Student: The target is PerR, the peroxide-responsive repressor from Bacillota, and the binder is a 92-residue minibinder.

The target sequence is: MLIIENIEQYLRDHNISPSYQRKRIFEYMYENQNHPTVNQIYETLVKEIPTLSKTTVYNTLNLFVDKKIAEAITIEGTEIRYDLFNPESHGHFKCEKCQEVYDIDLDIENMQIKYLEGFLIKEQHFHFKGICKKCILNDK

The starting binder sequence is: HNPDMRVEAKGNFLILYITKKLHNKVASGEISLEELSEMVTEEVSELIPNIIEVDIDLDVYPEDGELGLSPDGYFETKSGEEYSLIAVKIIN

The predicted pose of the binder on its target:
């Protein structure tokens, strides 16, 4: 679990100037842990920041991804979701029926990856798609 | 002093006003976003003394139902006061 005691300092430590809008977007992600889309963040935050634009949300999320404090969840589909970067997190599952995204705990150290022997692997991300257990049980 | 822009402070929030003339020059690329950011920095520095840190992120929205500039900006003074650019408004 990612624990951040001072959000402003965390942003500064990752070379992000902590503007009001950037802090609020980060706080939303930290407090909710709900794999939000740009629209979900915007719809919530525009109620308290009436001048907020979707472009600012999108640009802020891209900045967070570029600075390695967030990741884009790009499982095949219609919309991109975002999550705070957690070096302990190695996978996501998207249910194609209910559209929920689940965090998956993978034991990467015990995984064997064929055809990459001799390669230098700098990053690993695992994305799964299918039907979640809840949706299978509710199949009507 | 730039006659095509002014900055207003409401507490620690900054609102940038630019003329339609300047906005059109930015939208056409005659004035780059970097040049605009320098102009904004100069105008903010006239309003708020002793600024030691500046980070401005402006973007133009030519399509998607929004026309104009999408603002984000951060300014810090020597005394530790923090200001955020949260709005751009177009004036005649």
């Amino acid at each position: 679990m990612l624990i951040i005691e001072n959000i402003e300092q965390y942003l500064r430590d990752h070379n992000i100037s902590p503007s009001y809008q950037r802090k609020r977007i980060f706080e939303y992600m930290y407090e909710n842990q709900n794999h939000p889309t740009v629209n979900q963040i915007y719809e919530t935050l525009v109620k308290e920041i009436p001048t907020l634009s979707k472009t600012t949300v999108y640009n802020t999320l891209n900045l967070f991804v570029d600075k390695k404090i967030a990741e884009a969840i790009t499982i095949e589909g219609t919309e991109i979701r975002y999550d705070l970067f957690n070096p302990e997190s190695h996978g996501h599952f998207k249910c194609e029926k209910c559209q929920e995204v689940y965090d998956i705990d993978l034991d990467i150290e015990n995984m064997q990856i064929k055809y990459l022997e001799g390669f230098l692997i700098k990053e690993q991300h695992f994305h799964f798609k299918g039907i979640c257990k809840k949706c299978i049980l509710n199949d009507k | 002093h730039n006659p095509d822009m002014r900055v207003e402070a409401k507490g620690n929030f900054l609102i940038l006003y630019i003329t339609k003339k300047l906005h059109n020059k930015v939208a056409s690329g005659e004035i780059s976003l970097e040049e605009l950011s320098e102009m904004v920095t100069e105008e903010v520095s006239e309003l708020i003394p002793n600024i030691i840190e500046v980070d401005i992120d402006l973007d133009v929205y030519p399509e998607d139902g929004e026309l104009g500039l999408s603002p984000d900006g951060y300014f810090e003074t020597k005394s530790g006061e923090e200001y955020s650019l949260i709005a751009v408004k177009i004036i005649n």

What does the site look like?

Tutor: It spans helices and loops. The target's Arg12 and Arg22 offer positive charge, Tyr20 offers an aromatic ring, and Ser17, Ser19, Gln21, Thr51, Ser53, Thr55, Thr56 and Asn59 supply polar groups. The binder meets them mainly with its strands and one loop. Every structure and every effect on binding described here comes from computation rather than experiment.

Student: With the starting design as the parent sequence, what does the binder swap Ala87Arg do?

Tutor: Predicted binding is greatly reduced. Ala87 sits in the binder's loop, against the target's Thr51. With arginine, the complex cannot be modelled reliably, so there are no new contacts to read. A long, charged side chain may simply not fit there. The parent sequence stays.

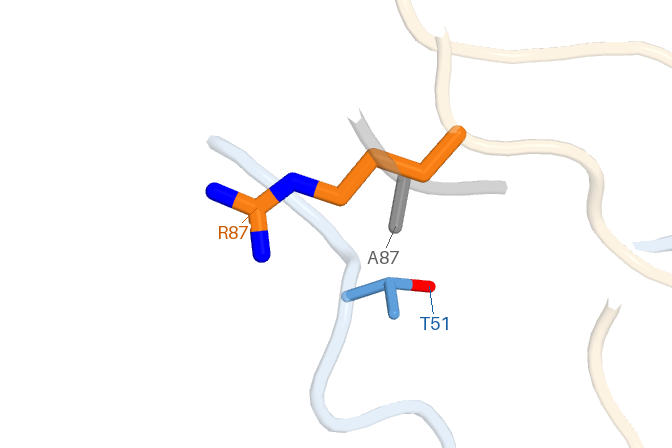
Ala87Arg near the target's Thr51, with the old side chain in gray, the new one in orange and target residues in blue. Throughout, dashed lines are the polar contacts of just the one model drawn; the text goes by what most predictions agree on, which may be fewer bonds.

Student: What about Ser70Ala, in strand 4?

Tutor: It comes out ahead in the prediction and becomes the parent sequence. Serine hydrogen-bonds to the target's Ser53 and Thr56, including the backbone of Thr56, and rests against Thr55. Alanine keeps only the Thr55 contact. A polar group must shed water to enter an interface, and perhaps these hydrogen bonds do not repay that cost.

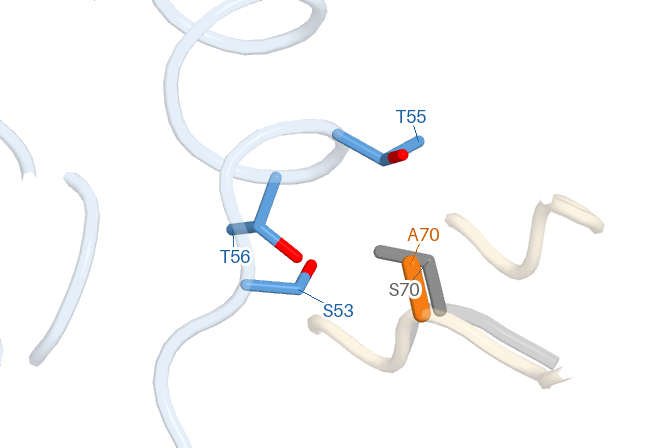
Ser70Ala beside the target's Ser53, Thr55 and Thr56.

Student: And Asp59Ser + Pro62Glu, both in strand 3?

Tutor: Predicted binding is improved, and both swaps are carried forward. Ser59 keeps the aspartate's hydrogen bond to the target's Asn59 but gives up its contact with Thr55. Position 62 has no lasting target contact either way, while the backbone of binder Pro71 gains a hydrogen bond to the target's Thr56. A small neutral group may suit this uncharged patch, but neither swap is tested alone.

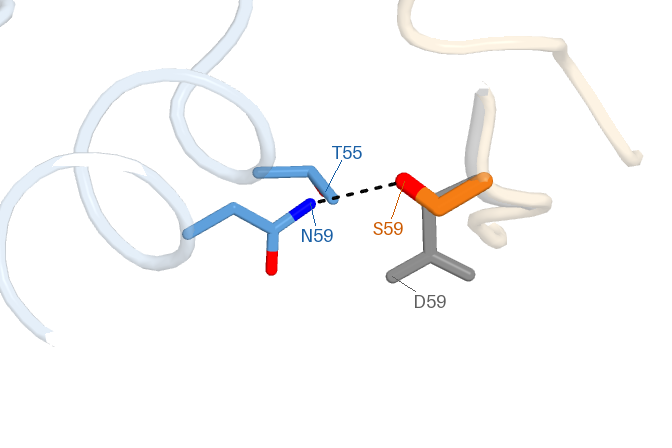
Asp59Ser with the target's Thr55 and Asn59.

Student: How does Phe13Tyr + Glu76Gln + Glu82Lys fare?

Tutor: It is predicted to be severely damaging and is dropped. In the parent sequence, Phe13 in strand 2 lies against the target's Tyr20, while Glu76 and Glu82, in strands 4 and 5, form salt bridges with the target's Arg12. The variant has no dependable modelled placement. Removing negative charge and adding a lysine near that arginine could be the trouble, though the new hydroxyl at 13 may also contribute.

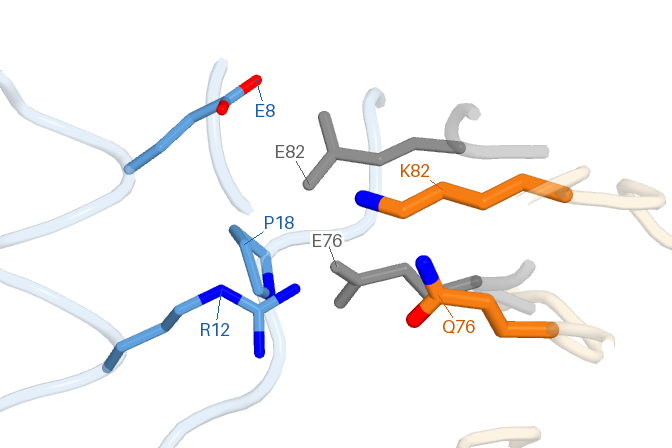
Glu82Lys and Glu76Gln near the target's Glu8, Arg12 and Pro18.

Student: What happens with Phe13Leu + Leu36Phe?

Tutor: Predicted binding is essentially unchanged, so the parent sequence stands. Leucine takes over the contact with the target's Tyr20, suggesting that a ring is not required, and position 36 in helix 2 stays out of the interface. Elsewhere, binder Asp57 gains a salt bridge to the target's Arg22, while binder Glu53 loses its bridge to Arg12.

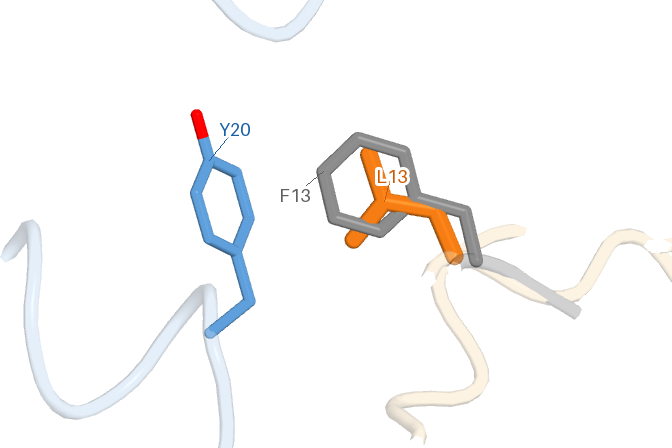
Phe13Leu beside the target's Tyr20.

Student: And Glu76Val + Ile86Ser?

Tutor: This variant is expected to be a much weaker binder and is not kept. Valine loses the salt bridge to the target's Arg12. In the loop, Ser86 still touches the target's Gln21 and bonds to Thr51 through its backbone, as isoleucine does, but binder Pro71 loses its hydrogen bond to Thr56. The lost charge, the lost hydrophobic bulk or both could be responsible.

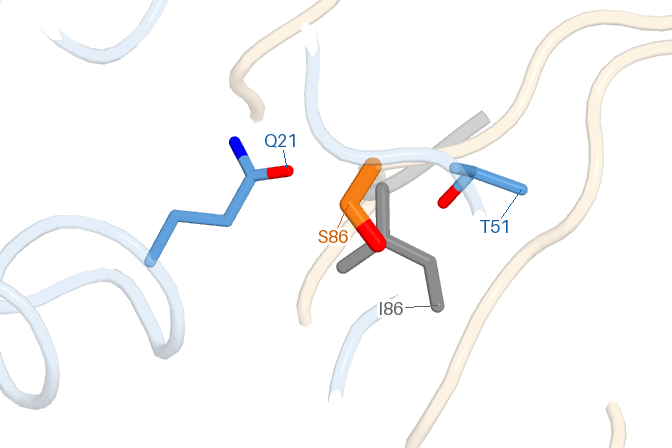
Ile86Ser with the target's Gln21 and Thr51.

Student: What does Ala87Gly do?

Tutor: It is predicted to be tolerated, with no gain, so alanine stays. Without the methyl group, the binder only grazes the target's Thr51. That contact therefore seems to contribute little, and the earlier difficulty with arginine may be a matter of room.

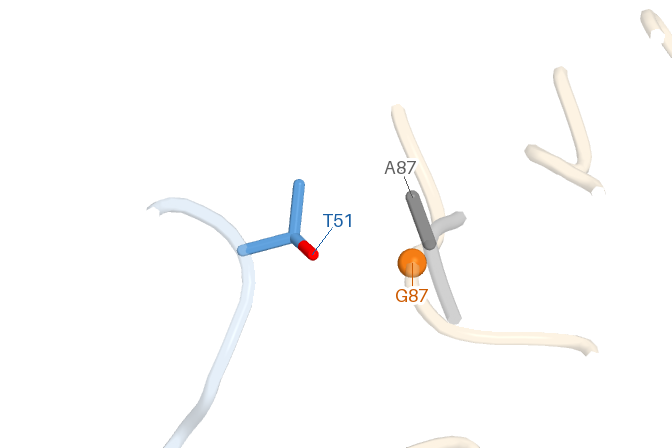
Ala87Gly next to the target's Thr51.

Student: How about Glu82Ala + Ser84Thr, in strand 5?

Tutor: The pair comes out level in the prediction and is not adopted. Alanine gives up the salt bridge to the target's Arg12 but also removes a negative charge near the target's Glu8, effects that may cancel. Thr84 preserves serine's contact with the target's Tyr20 and the hydrogen bond to its backbone, and also reaches Ser19. Binder Asp57 now pairs with Arg22 and binder Ile86 meets Ile49, without net benefit.

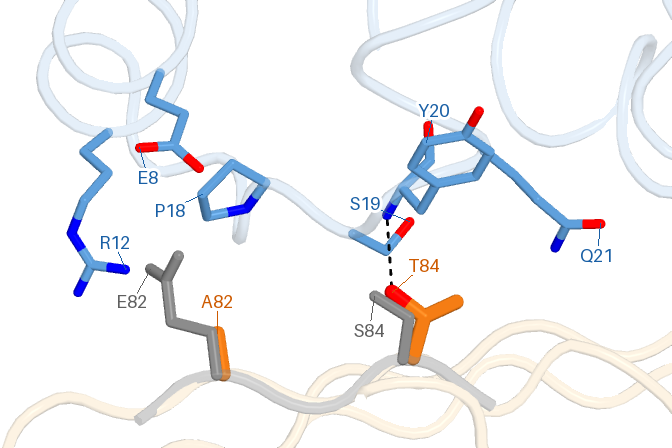
Ser84Thr and Glu82Ala among the target's Glu8, Arg12, Ser19 and Tyr20.

Student: And Thr41Ile?

Tutor: Predicted binding is about the same, and the parent sequence is retained. This helix 2 position makes no persistent contact with the target as either threonine or isoleucine, so the added hydrophobic surface presumably has no partner there.

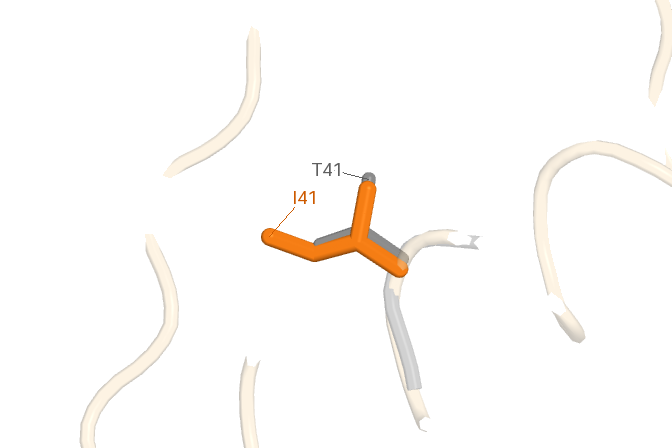
Thr41Ile on the binder, with no target residue close enough to draw.

Student: What is the outcome for Glu53Gln + Tyr61Leu + Ile86Asn?

Tutor: It comes out behind in the prediction and is set aside. In strand 3, Gln53 trades a salt bridge for a faint contact with the target's Arg12, and Leu61 only brushes Ser53 and Thr55, whereas tyrosine sits against Thr55. Asn86 keeps the contacts with the target's Gln21 and Thr51. Binder Ala70 and Ser84 also lose their packing against Thr55 and Tyr20, and Pro71 its bond to Thr56. The loosening looks widespread, and no single swap can be blamed.

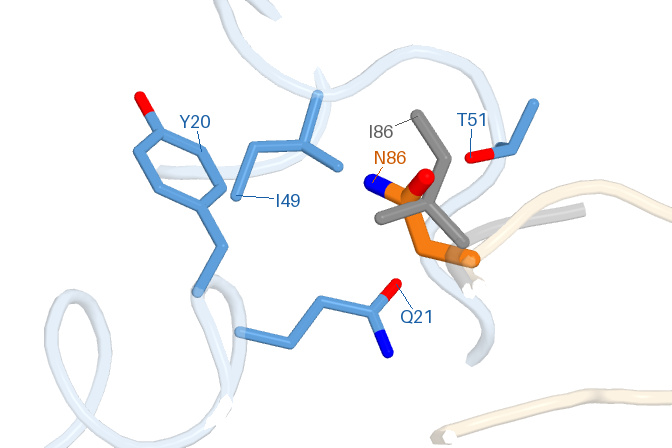
Ile86Asn with the target's Tyr20, Gln21, Ile49 and Thr51.

Student: What about Pro71Ala + Glu76Leu + Ala87Gly?

Tutor: This combination is expected to enhance affinity, and it becomes the parent sequence. Ala71 in strand 4 keeps the backbone hydrogen bond to the target's Gln21 but not the one to Thr56. Leu76 loses the salt bridge and scarcely reaches Arg12, and Gly87 just skims Thr51. Meanwhile, binder Ile86 gains contact with the target's Tyr20. The binder may settle differently, though these mostly lost contacts do not readily explain the gain. Ala87Gly alone is neutral, which points to the other swaps or to the combination.

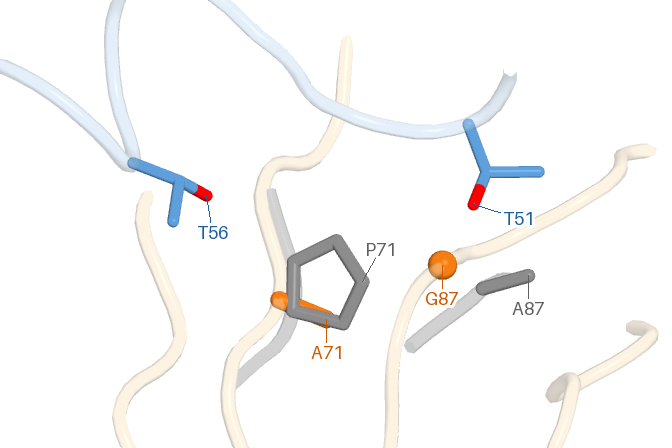
Pro71Ala and Ala87Gly near the target's Thr51 and Thr56.

Student: How does Leu36Phe do by itself?

Tutor: Predicted binding is unchanged, so leucine remains. Neither side chain engages the target from this spot in helix 2, which agrees with the neutral result when the swap accompanies Phe13Leu.

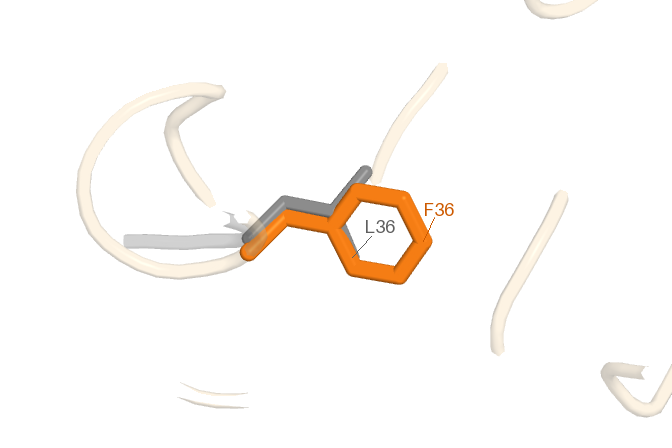
Leu36Phe on the binder, with no target residue near enough to show.

Student: And Phe13Leu by itself?

Tutor: It is predicted to be tolerated but offers no advantage, so phenylalanine stays. Both residues nestle against the target's Tyr20. A hydrophobic side chain of reasonable size appears sufficient, whether aromatic or aliphatic.

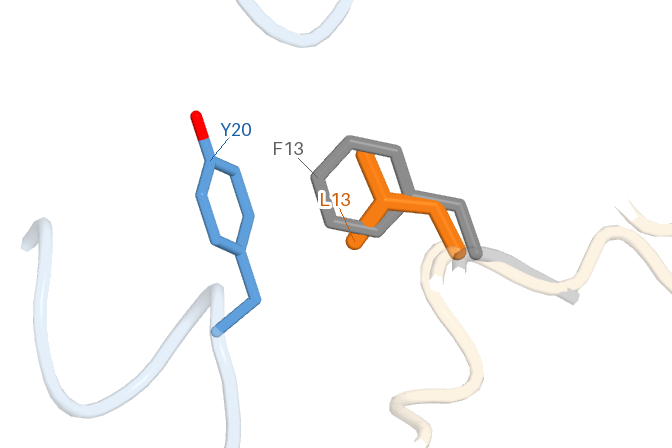
Phe13Leu with the target's Tyr20.

Student: What does Glu46Lys + Ala71Gly give?

Tutor: It ties with the parent sequence in the prediction and is not carried forward. The charge reversal at 46 is in helix 2, outside the interface. Gly71 retains the hydrogen bond to the target's Gln21, which makes sense because a bond from the backbone needs no particular side chain.

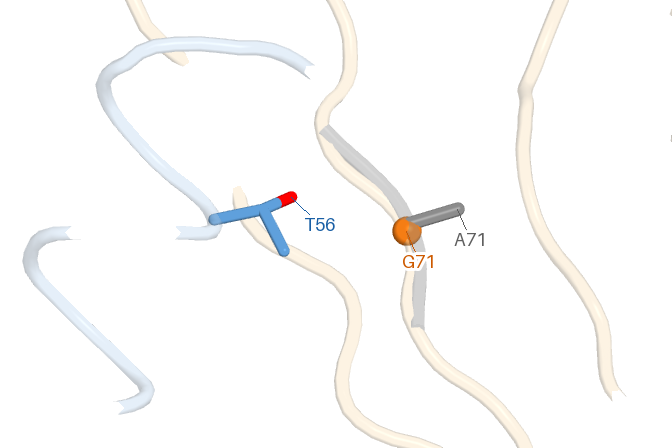
Ala71Gly near the target's Thr56.

Student: And Gly73Ala + Ile86Thr?

Tutor: These swaps are expected to reduce affinity, and neither is kept. Position 73 in strand 4 has only a glancing contact with the target's Ser19, before and after. Thr86 holds on to Gln21 and Thr51 but loses isoleucine's contact with the target's Tyr20. A smaller, more polar residue plausibly covers that ring less well, although the added methyl at 73 cannot be ruled out.

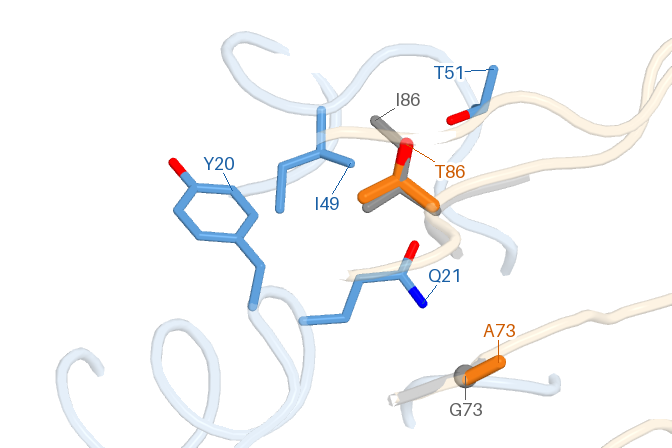
Ile86Thr and Gly73Ala with the target's Tyr20, Gln21, Ile49 and Thr51.

Student: What about Val7Ile + Ala9Leu + Glu42Lys?

Tutor: No real change in affinity is expected, and the parent sequence holds. Positions 7 and 9 gain bulk in strand 1, and position 42 reverses its charge in helix 2, but none is in sustained contact with the target in either form.

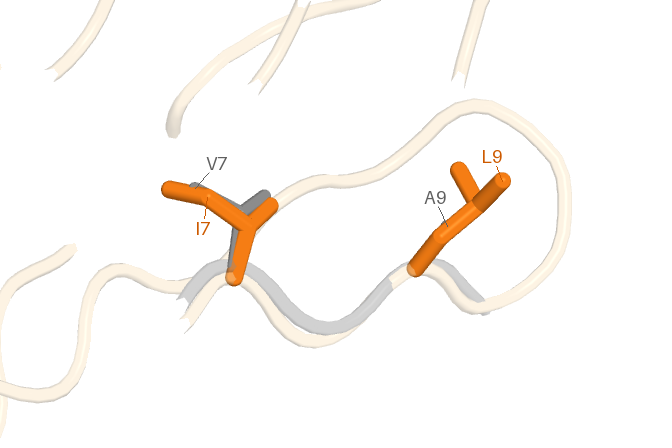
Val7Ile and Ala9Leu on the binder, with no target residue within drawing range.

Student: How does Gly87Thr turn out?

Tutor: It falls far behind in the prediction, so glycine stays. Threonine presses against the target's Thr51, which glycine hardly reaches, so more contact is not always helpful. With alanine and glycine about equal, and arginine and threonine both strongly disfavored, the likely reading is that this loop position accepts only very small residues.

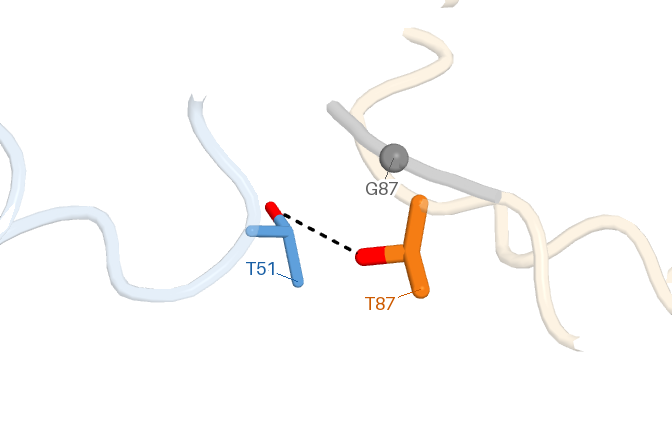
Gly87Thr beside the target's Thr51.

Student: And Ala9Leu alone?

Tutor: Predicted binding is unchanged, and the swap is left out. Neither alanine nor leucine makes a stable target contact from strand 1, consistent with the earlier variant containing this swap.

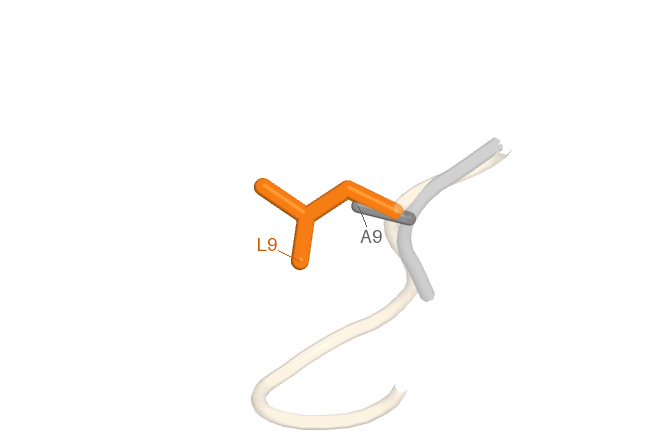
Ala9Leu on the binder, with no target residue close enough to appear.

Student: What happens with Glu82Arg + Ser84Lys + Ile86Thr?

Tutor: Predicted binding is sharply reduced, and the variant is discarded. In the parent sequence, Glu82 lies near the target's Glu8, Ser84 touches Tyr20 and bonds to its backbone, and Ile86 contacts Tyr20, Gln21 and Thr51. No trustworthy arrangement emerges for the variant, so any explanation is tentative. Lysine may be too long for serine's place, added positive charge may repel the target's Arg12, and threonine may again cover Tyr20 poorly.

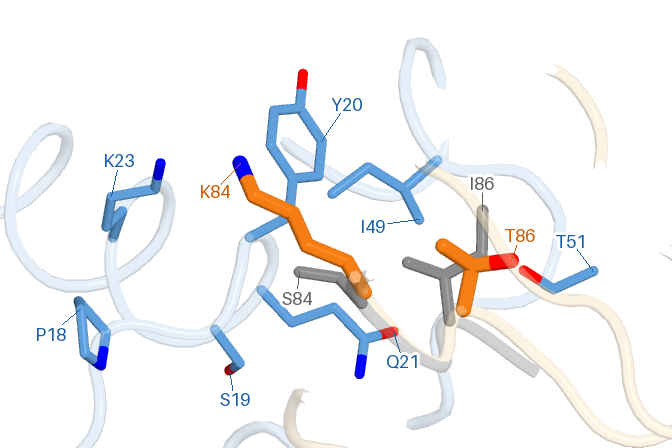
Ile86Thr and Ser84Lys laid onto the parent sequence's pose, near target residues including Ser19, Tyr20, Gln21 and Thr51.

Student: Which design is best overall?

Tutor: The one carrying Asp59Ser + Pro62Glu + Ser70Ala + Pro71Ala + Glu76Leu + Ala87Gly. It is expected to be a much stronger binder than the starting design, and its interface is predicted with confidence.

Its sequence is: HNPDMRVEAKGNFLILYITKKLHNKVASGEISLEELSEMVTEEVSELIPNIIEVDIDLSVYEEDGELGLAADGYFLTKSGEEYSLIGVKIIN

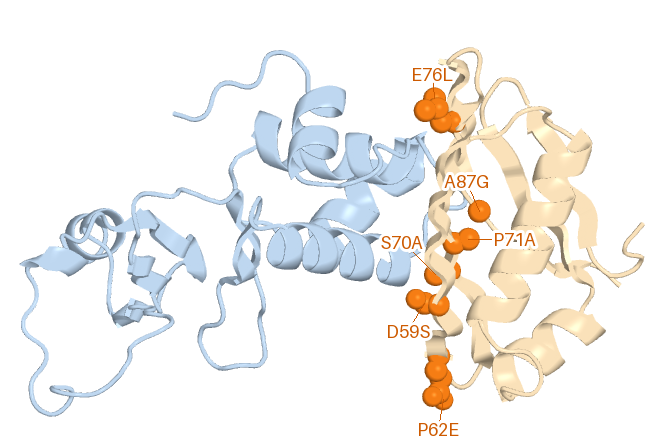
The whole final complex, with the target in pale blue, the binder in pale orange and side chains that differ from the start as orange spheres.

Student: So what does this target want from a binder?

Tutor: The predictions favor a design with acidic residues facing the target's arginines: binder Glu53 pairs with Arg12, and Asp55 and Asp72 with Arg22, while also hydrogen-bonding to Ser17, Ser19 or Gln21. Binder Tyr74 bonds to Arg12 and lies across Ser17, Pro18 and Ser19. Positions 55, 72 and 74 are never varied, so their importance is inferred from contacts alone.

Around the target's Tyr20, the favored binder residues are phenylalanine or leucine at 13, serine or threonine at 84, and isoleucine at 86. Near the target's Thr55 and Asn59, they are alanine at 70, tyrosine at 61 and serine at 59, with only the alanine's benefit isolated. Position 71 works through its backbone, and 87 does best as glycine or alanine. The salt bridges from 76 and 82 appear dispensable, and the swaps in strand 1 and helix 2 make little predicted difference.

The predictions argue against larger residues at 87. They also disfavor polar replacements for Ile86 and positive charge at 82 or 84, though that evidence comes only from combined swaps.